The starting design is a nanobody modelled against a molybdate transport system regulatory protein from an unclassified Sarcina, possibly a single domain of it.

Target: MDNLSSENKKGPLGTSVQVRLTAQDIIFGPGKAMLLEYIEATGSIQEACARMELSYSKGSRMIKKAEKQLGFRLLERRIGGSGGGGSRLTPEAKDLLKKYQALVQRVREDADKAFREIFLS

Starting nanobody: QVQLVESGGGSVQAGGSLRLSCAASGVDFSILTLGWFRQAPGKQREFVAAINLVIDSTYYADSVKGRFTITRDNAKNTMYLQMDSLKPEDTAVYYCNARRSGDPYGRDSYWGQGTQVTVSS

Predicted structure:
């Protein structure tokens, strides 16, 4: 049934959950959330993409597709920026991230509870 | 190299308070979330609280909401967990955690050694 004793070098048996927002297809998920967070942390789409091992063109397309599907801008130009490296999140994108991360945390807690009830009972 | 050191654990009577500290070193811009987990004997490690460093949002497990407060002192590279109204069920080893946001698998996750909290009835 439940074999927690097999976890001598690794953590105990548990769950891993990914959450994606959808409408017609996938709009937003872990990859886009991480990309937006790296853009805010670095101020640079190029640097964010590099840290995720994405091409700039792929990262930019991910953002533009999400913006079209969400109906609002995710990025704006940083004050005093130069060239293509000067970006920051819009207030709407920050709000989206806050809500998304809250949802993910709640889902993970609910999954952990269900796992205990189903696998450990 | 990311290193996390917890302190502030100890024994306290039910209804009491403790403040945990997590000193972080080697944290770079790729680490977007700091948090606390706990593990009671014979149980799975469970989420307690987190702070997202990019959007300054905090998240709490339902079992600790209203009783625990996570904070950060950027000048000292230290995260705190203020634990009030402690209950015997809060007895556990508390772990400081640092991770990239959006990485639920923990591969890019760092853990401290833990600090024991014991709450007597």
């Amino acid at each position: 049934m439940d074999n927690l004793s097999s976890e001598n070098k690794k953590g105990p048996l548990g769950t891993s959950v990914q959450v994606r927002l959808t409408a017609q297809d996938i709009i937003f998920g872990p990859g886009k959330a991480m990309l937006l967070e790296y853009i805010e942390a670095t101020g640079s789409i190029q640097e964010a993409c590099a840290r995720m091992e994405l091409s700039y063109s792929k990262g930019s397309r991910m953002i533009k597709k999400a913006e079209k599907q969400l109906g609002f801008r995710l990025l704006e130009r940083r004050i005093g920026g130069s060239g293509g490296g000067g970006s920051r999140l819009t207030p709407e994108a920050k709000d989206l991230l806050k809500k998304y991360q809250a949802l993910v945390q709640r889902v993970r807690e609910d999954a952990d509870k269900a796992f205990r009830e189903i696998f450990l009972s | 190299q990311v290193q996390l050191v917890e302190s502030g654990g100890g024994s306290v009577q039910a209804g009491g308070s403790l403040r945990l500290s997590c000193a972080a070193s080697g944290v770079d811009f790729s680490i977007l979330t700091l948090g606390w987990f706990r593990q009671a004997p014979g149980k799975q490690r469970e989420f307690v609280a987190a702070i997202n460093l990019v959007i300054d949002s905090t998240y709490y497990a339902d079992s600790v909401k209203g009783r625990f407060t996570i904070t950060r002192d950027n000048a000292k590279n230290t995260m705190y967990l203020q634990m009030d109204s402690l209950k015997p069920e809060d007895t556990a080893v508390y772990y400081c955690n640092a991770r990239r946001s959006g990485d639920p698998y923990g591969r890019d996750s760092y853990w401290g050694q833990g600090t024991q909290v014991t709450v007597s009835s």

Numbering is sequential along each chain. The nanobody lies across a largely helical surface. Its CDR1 residues Phe29 and Leu32 cover target Arg51, Glu37 and Tyr38. In CDR2, Asn52 hydrogen-bonds to target Glu37, Val54 meets target Glu37 and Glu40, and Ile55, Ser57 and Tyr59 follow the target from Lys94 to Ala102. Framework Phe47 rests against target Gln105 and Glu109, and CDR3 Tyr105 reaches target Ser16 and Gln18.

All structures and binding changes here are computational predictions, not observations. Each trial makes substitutions in the template, the best nanobody so far, and is ranked against it.

Trial 1, V54D with Y59Q, ranks far lower. No reliable pose emerges. Aspartate would bring negative charge to where valine meets target Glu37 and Glu40, making repulsion plausible, although the aromatic ring at binder position 59 is removed too.

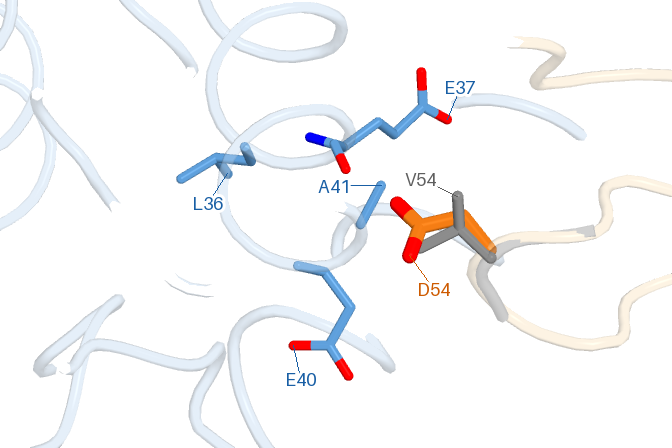
V54D overlaid on the template's pose near target Glu37 and Glu40, with the old side chain gray, the new one orange and target residues blue. Dashes in these pictures mark polar contacts in a single prediction; a bond that most other predictions lack is treated as absent in the text.

Trial 2 pairs L32W with Y59N and also ranks far lower. Its placement is uncertain. Tryptophan may overfill leucine's space against target Glu37 and Tyr38, while asparagine offers less surface than tyrosine to target Gln101 and Ala102.

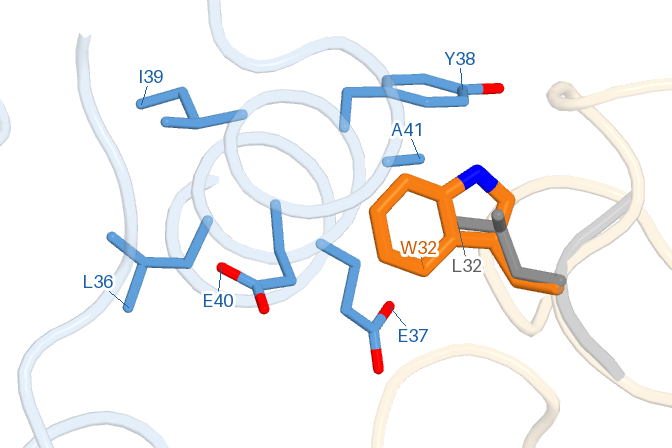
L32W overlaid on the template's pose near target Glu37 and Tyr38.

In trial 3, N52D, I55Y and R100S together rank far lower. The complex cannot be modelled confidently. Aspartate cannot ordinarily donate asparagine's hydrogen bond to target Glu37, and tyrosine may crowd target Lys94, Leu97 and Lys98. Binder Arg100 had only grazed target Tyr38.

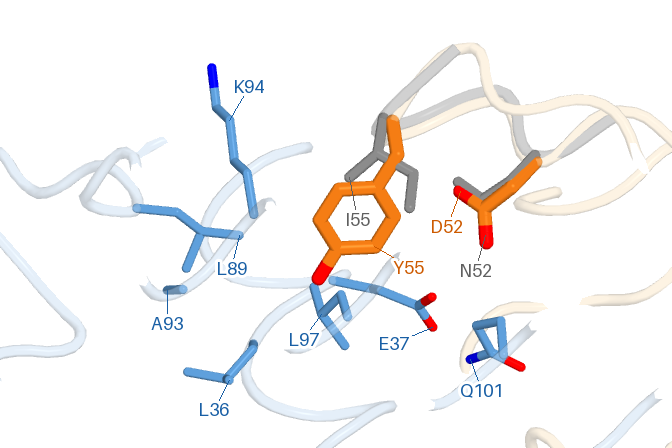
I55Y and N52D overlaid on the template's pose near target Glu37, Lys94 and Leu97.

Trial 4 combines S30I, I55Y and Y59K, and the design ranks far lower. Again there is no dependable pose. Binder Ser30 had little contact to lose, but crowding at position 55 or the loss of tyrosine's packing at 59 could contribute.

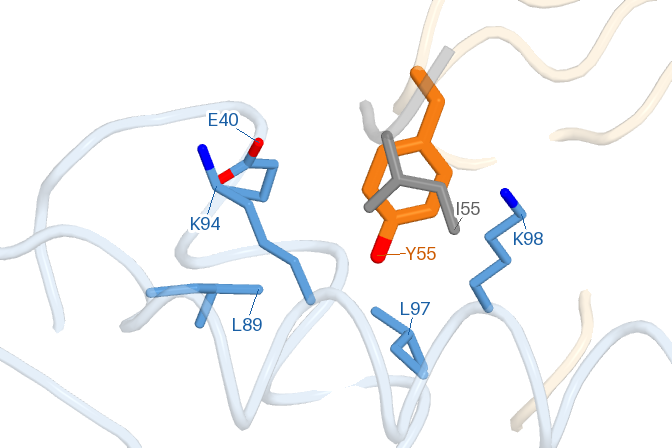
I55Y beside target Lys94, Leu97 and Lys98.

With Y59Q, G102R and Y105G, trial 5 ranks about level. The pose shifts: binder Gln59 retains only target Ala102, binder Arg102 reaches target Met34, and position 105 disengages. CDR2 gains contacts with target Gln101, perhaps compensating. Both tyrosines can therefore be replaced in this combination.

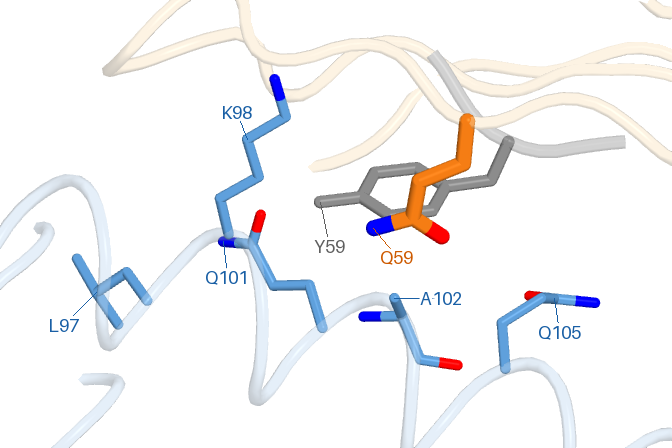
Y59Q beside target Gln101 and Ala102.

Trial 6, S30I alone, ranks higher. Where serine only brushed target Tyr38, isoleucine packs against target Tyr38, Ala41 and Arg51 in a shifted pose. The branched hydrocarbon probably covers nonpolar surface that serine left exposed. This design becomes the template.

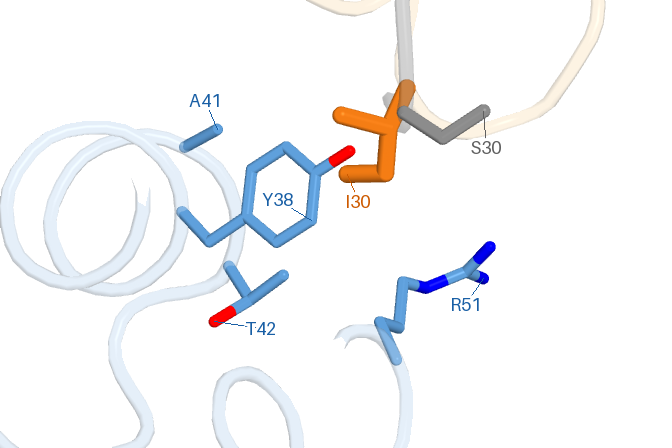
S30I among target Tyr38, Ala41, Thr42 and Arg51.

Y59R, S101G and D103V rank lower in trial 7. The pose moves, and binder Arg59 keeps target Gln105 but releases Gln101 and Ala102. Valine removes binder Asp103's salt bridge with target Arg108. A new backbone hydrogen bond from binder Gly101 to target Tyr38 apparently does not make up the difference.

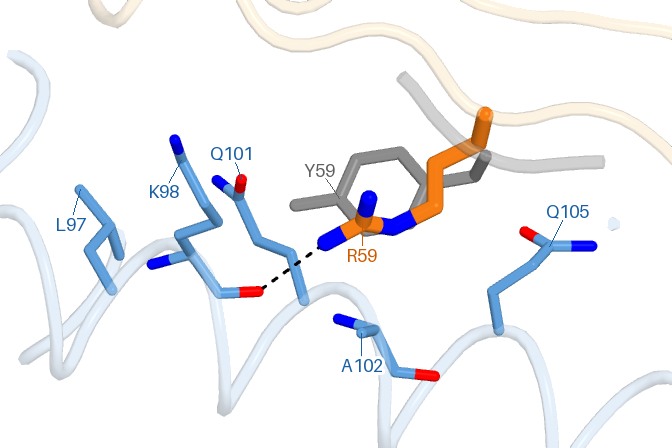
Y59R beside target Gln101, Ala102 and Gln105.

Trial 8 makes only V54L and ranks far lower. No convincing pose remains. Leucine is uncharged like valine, but longer and differently branched, so the site against target Glu37 and Glu40 appears sensitive to shape.

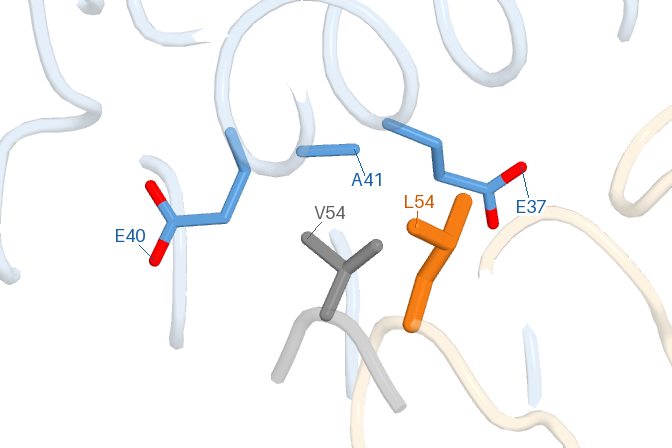
V54L beside target Glu37, Glu40 and Ala41.

Trial 9, with I30A, N52D and Y105Q, ranks far lower. The binding arrangement is unresolved. Alanine would give up much of isoleucine's packing, and aspartate again faces target Glu37 with like charge. The tyrosine that lay against target Arg108 also goes, so the causes cannot be separated.

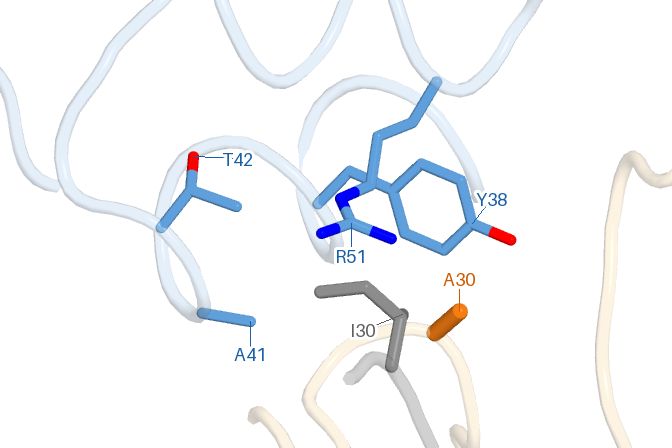
I30A overlaid on the template's pose near target Tyr38, Ala41 and Arg51.

In trial 10, L32I with Y105R ranks higher. Isoleucine retains leucine's contacts with target Glu37 and Tyr38, while arginine touches target Arg108 more lightly than tyrosine did. These contacts do not explain the gain. Both substitutions enter the template.

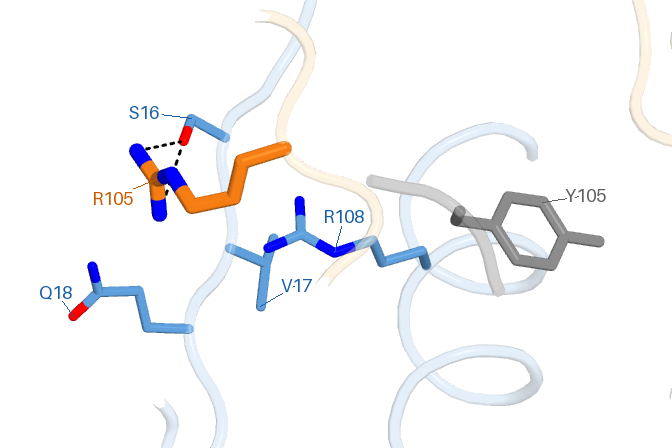
Y105R near target Gln18 and Arg108, with the previous binder overlaid on the new pose.

Trial 11 introduces I55W, S101K and R107S and ranks far lower. It yields no trustworthy pose. As with tyrosine, an aromatic at binder position 55 may be too bulky beside target Leu97 and Lys98, though lysine could also disturb binder Ser101's fit against target Met34. Binder Arg107 had no stable contact.

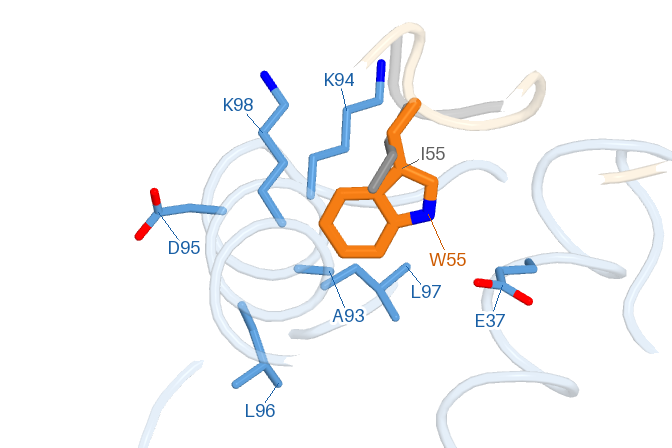
I55W overlaid on the template's pose near target Lys94, Leu97 and Lys98.

R105Q, in trial 12, leaves the rank essentially unchanged. Glutamine packs against target Arg108, which arginine only skimmed. Positive charge at this binder position seems unnecessary in this template.

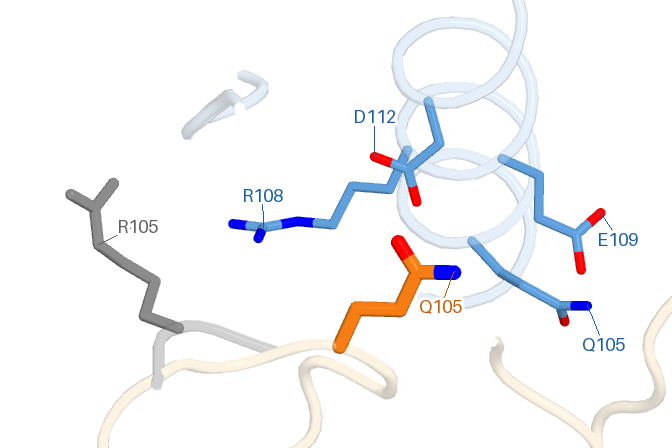
R105Q near target Arg108, Glu109 and Asp112, with the previous binder overlaid on the new pose.

Trial 13, combining I32A, D103V and Y110N, ranks lower. In a shifted pose, alanine loses target Tyr38 and scarcely reaches Glu37, and valine again forfeits the salt bridge to target Arg108. Either loss could matter. Binder position 110 has no persistent contact before or after.

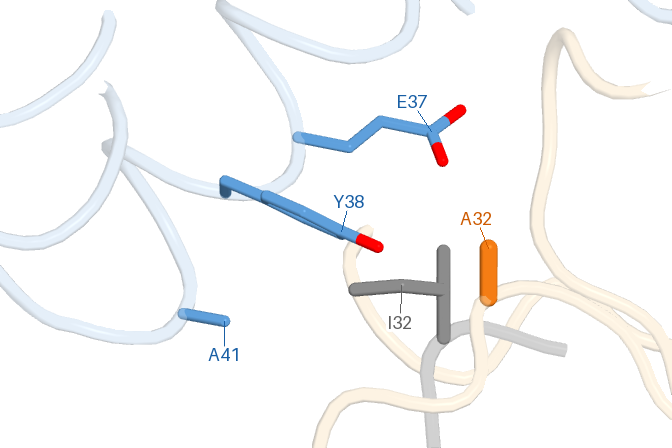
I32A beside target Glu37, Tyr38 and Ala41.

Trial 14 makes D108E and ranks about the same. The binder's aspartate grazed target Met34, whereas glutamate makes no lasting contact, consistent with a peripheral position.

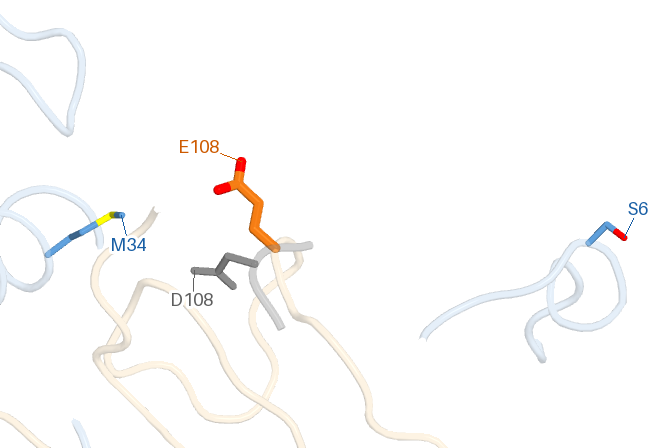
D108E near target Ser6 and Met34.

R100K, R107E and S109G together rank higher in trial 15. Lysine keeps the backbone hydrogen bond to target Tyr38 and adds packing against target Met34, presumably through its aliphatic stem. Binder Arg105 gains a hydrogen bond to target Gln105. Binder positions 107 and 109 remain without steady contacts, but could influence the loop's shape. All three are carried forward.

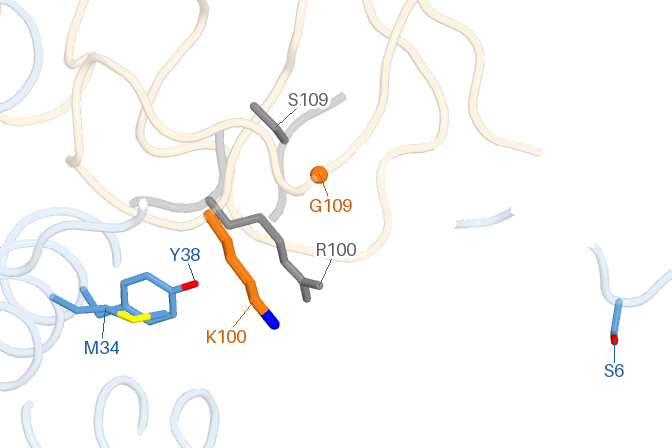
R100K and S109G near target Ser6, Met34 and Tyr38.

Trial 16, I32L with K100F, ranks on a par with the template. Leucine holds target Tyr38 but not Glu37. Phenylalanine loses target Met34 yet preserves the backbone hydrogen bond to target Tyr38. Both positions appear to allow some variation.

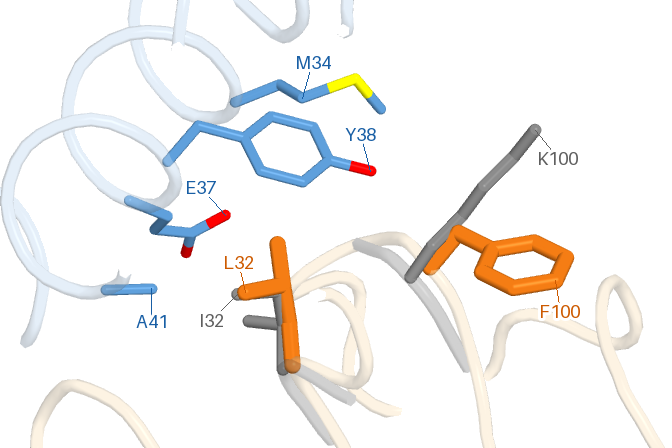
I32L and K100F beside target Met34, Glu37 and Tyr38.

With I32L, D103N and P104G, trial 17 ranks lower. Leucine keeps isoleucine's partners, but the pose shifts. Asparagine trades the salt bridge for hydrogen bonds involving target Pro30 and Arg108. Glycine abandons proline's packing on target Gln101, Val104 and Gln105 and may loosen the loop. Framework hydrogen bonds to target Gln105 and Glu109 also disappear.

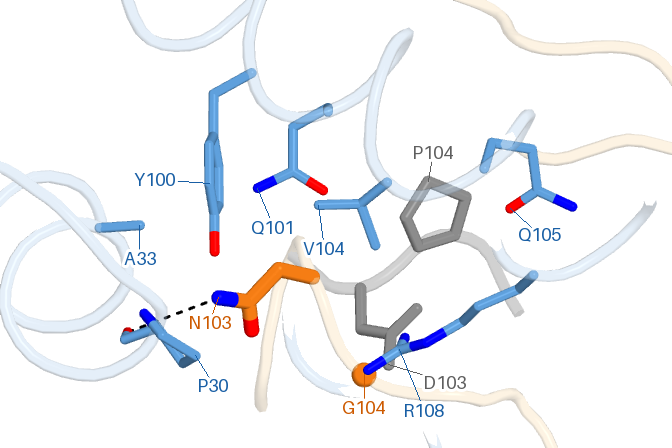
D103N and P104G near target Pro30, Gln101, Val104, Gln105 and Arg108.

The best design is that of trial 15, carrying S30I, L32I, R100K, Y105R, R107E and S109G. It ranks far higher than the start, with a confidently predicted interface.

Final nanobody: QVQLVESGGGSVQAGGSLRLSCAASGVDFIIITLGWFRQAPGKQREFVAAINLVIDSTYYADSVKGRFTITRDNAKNTMYLQMDSLKPEDTAVYYCNARKSGDPRGEDGYWGQGTQVTVSS

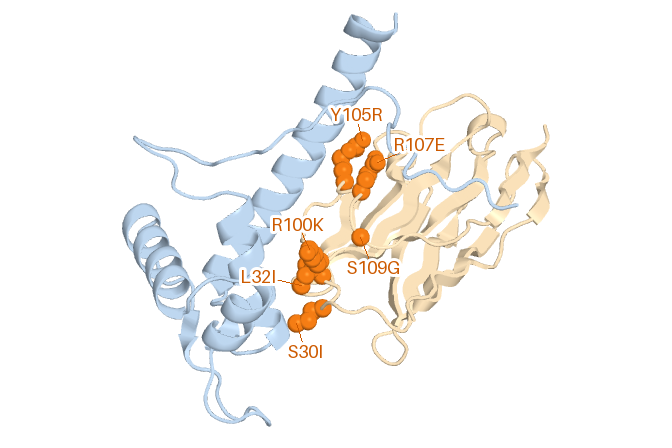
The final complex, with the target pale blue, the binder pale orange and side chains that differ from the start as orange spheres.

Around target Glu37, Tyr38 and Arg51, the predictions favor medium-sized aliphatic residues in CDR1: isoleucine at binder position 30, and isoleucine or leucine at 32. In CDR2 they favor Asn52 as a hydrogen-bond donor to target Glu37, compact Val54 beside target Glu40, and Ile55 against target Leu97 and Lys98. Binder Tyr59 covers target Gln101, Ala102 and Gln105, although one combination tolerates glutamine there.

In CDR3, the favored arrangement has binder Asp103 paired with target Arg108, binder Pro104 against target Val104, and the backbone at binder position 100 bonded to target Tyr38. Binder Arg105 ends up salt-bridged to target Glu109 and Asp112, though glutamine serves equally well in an earlier template.

The clearest substitution to avoid is V54L, which ranks far lower on its own. The predictions also disfavor aspartate at binder positions 52 or 54, aromatics at 55, tryptophan at 32, alanine at 30 or 32, and loss of Asp103 or Pro104, but this evidence comes only from combined substitutions.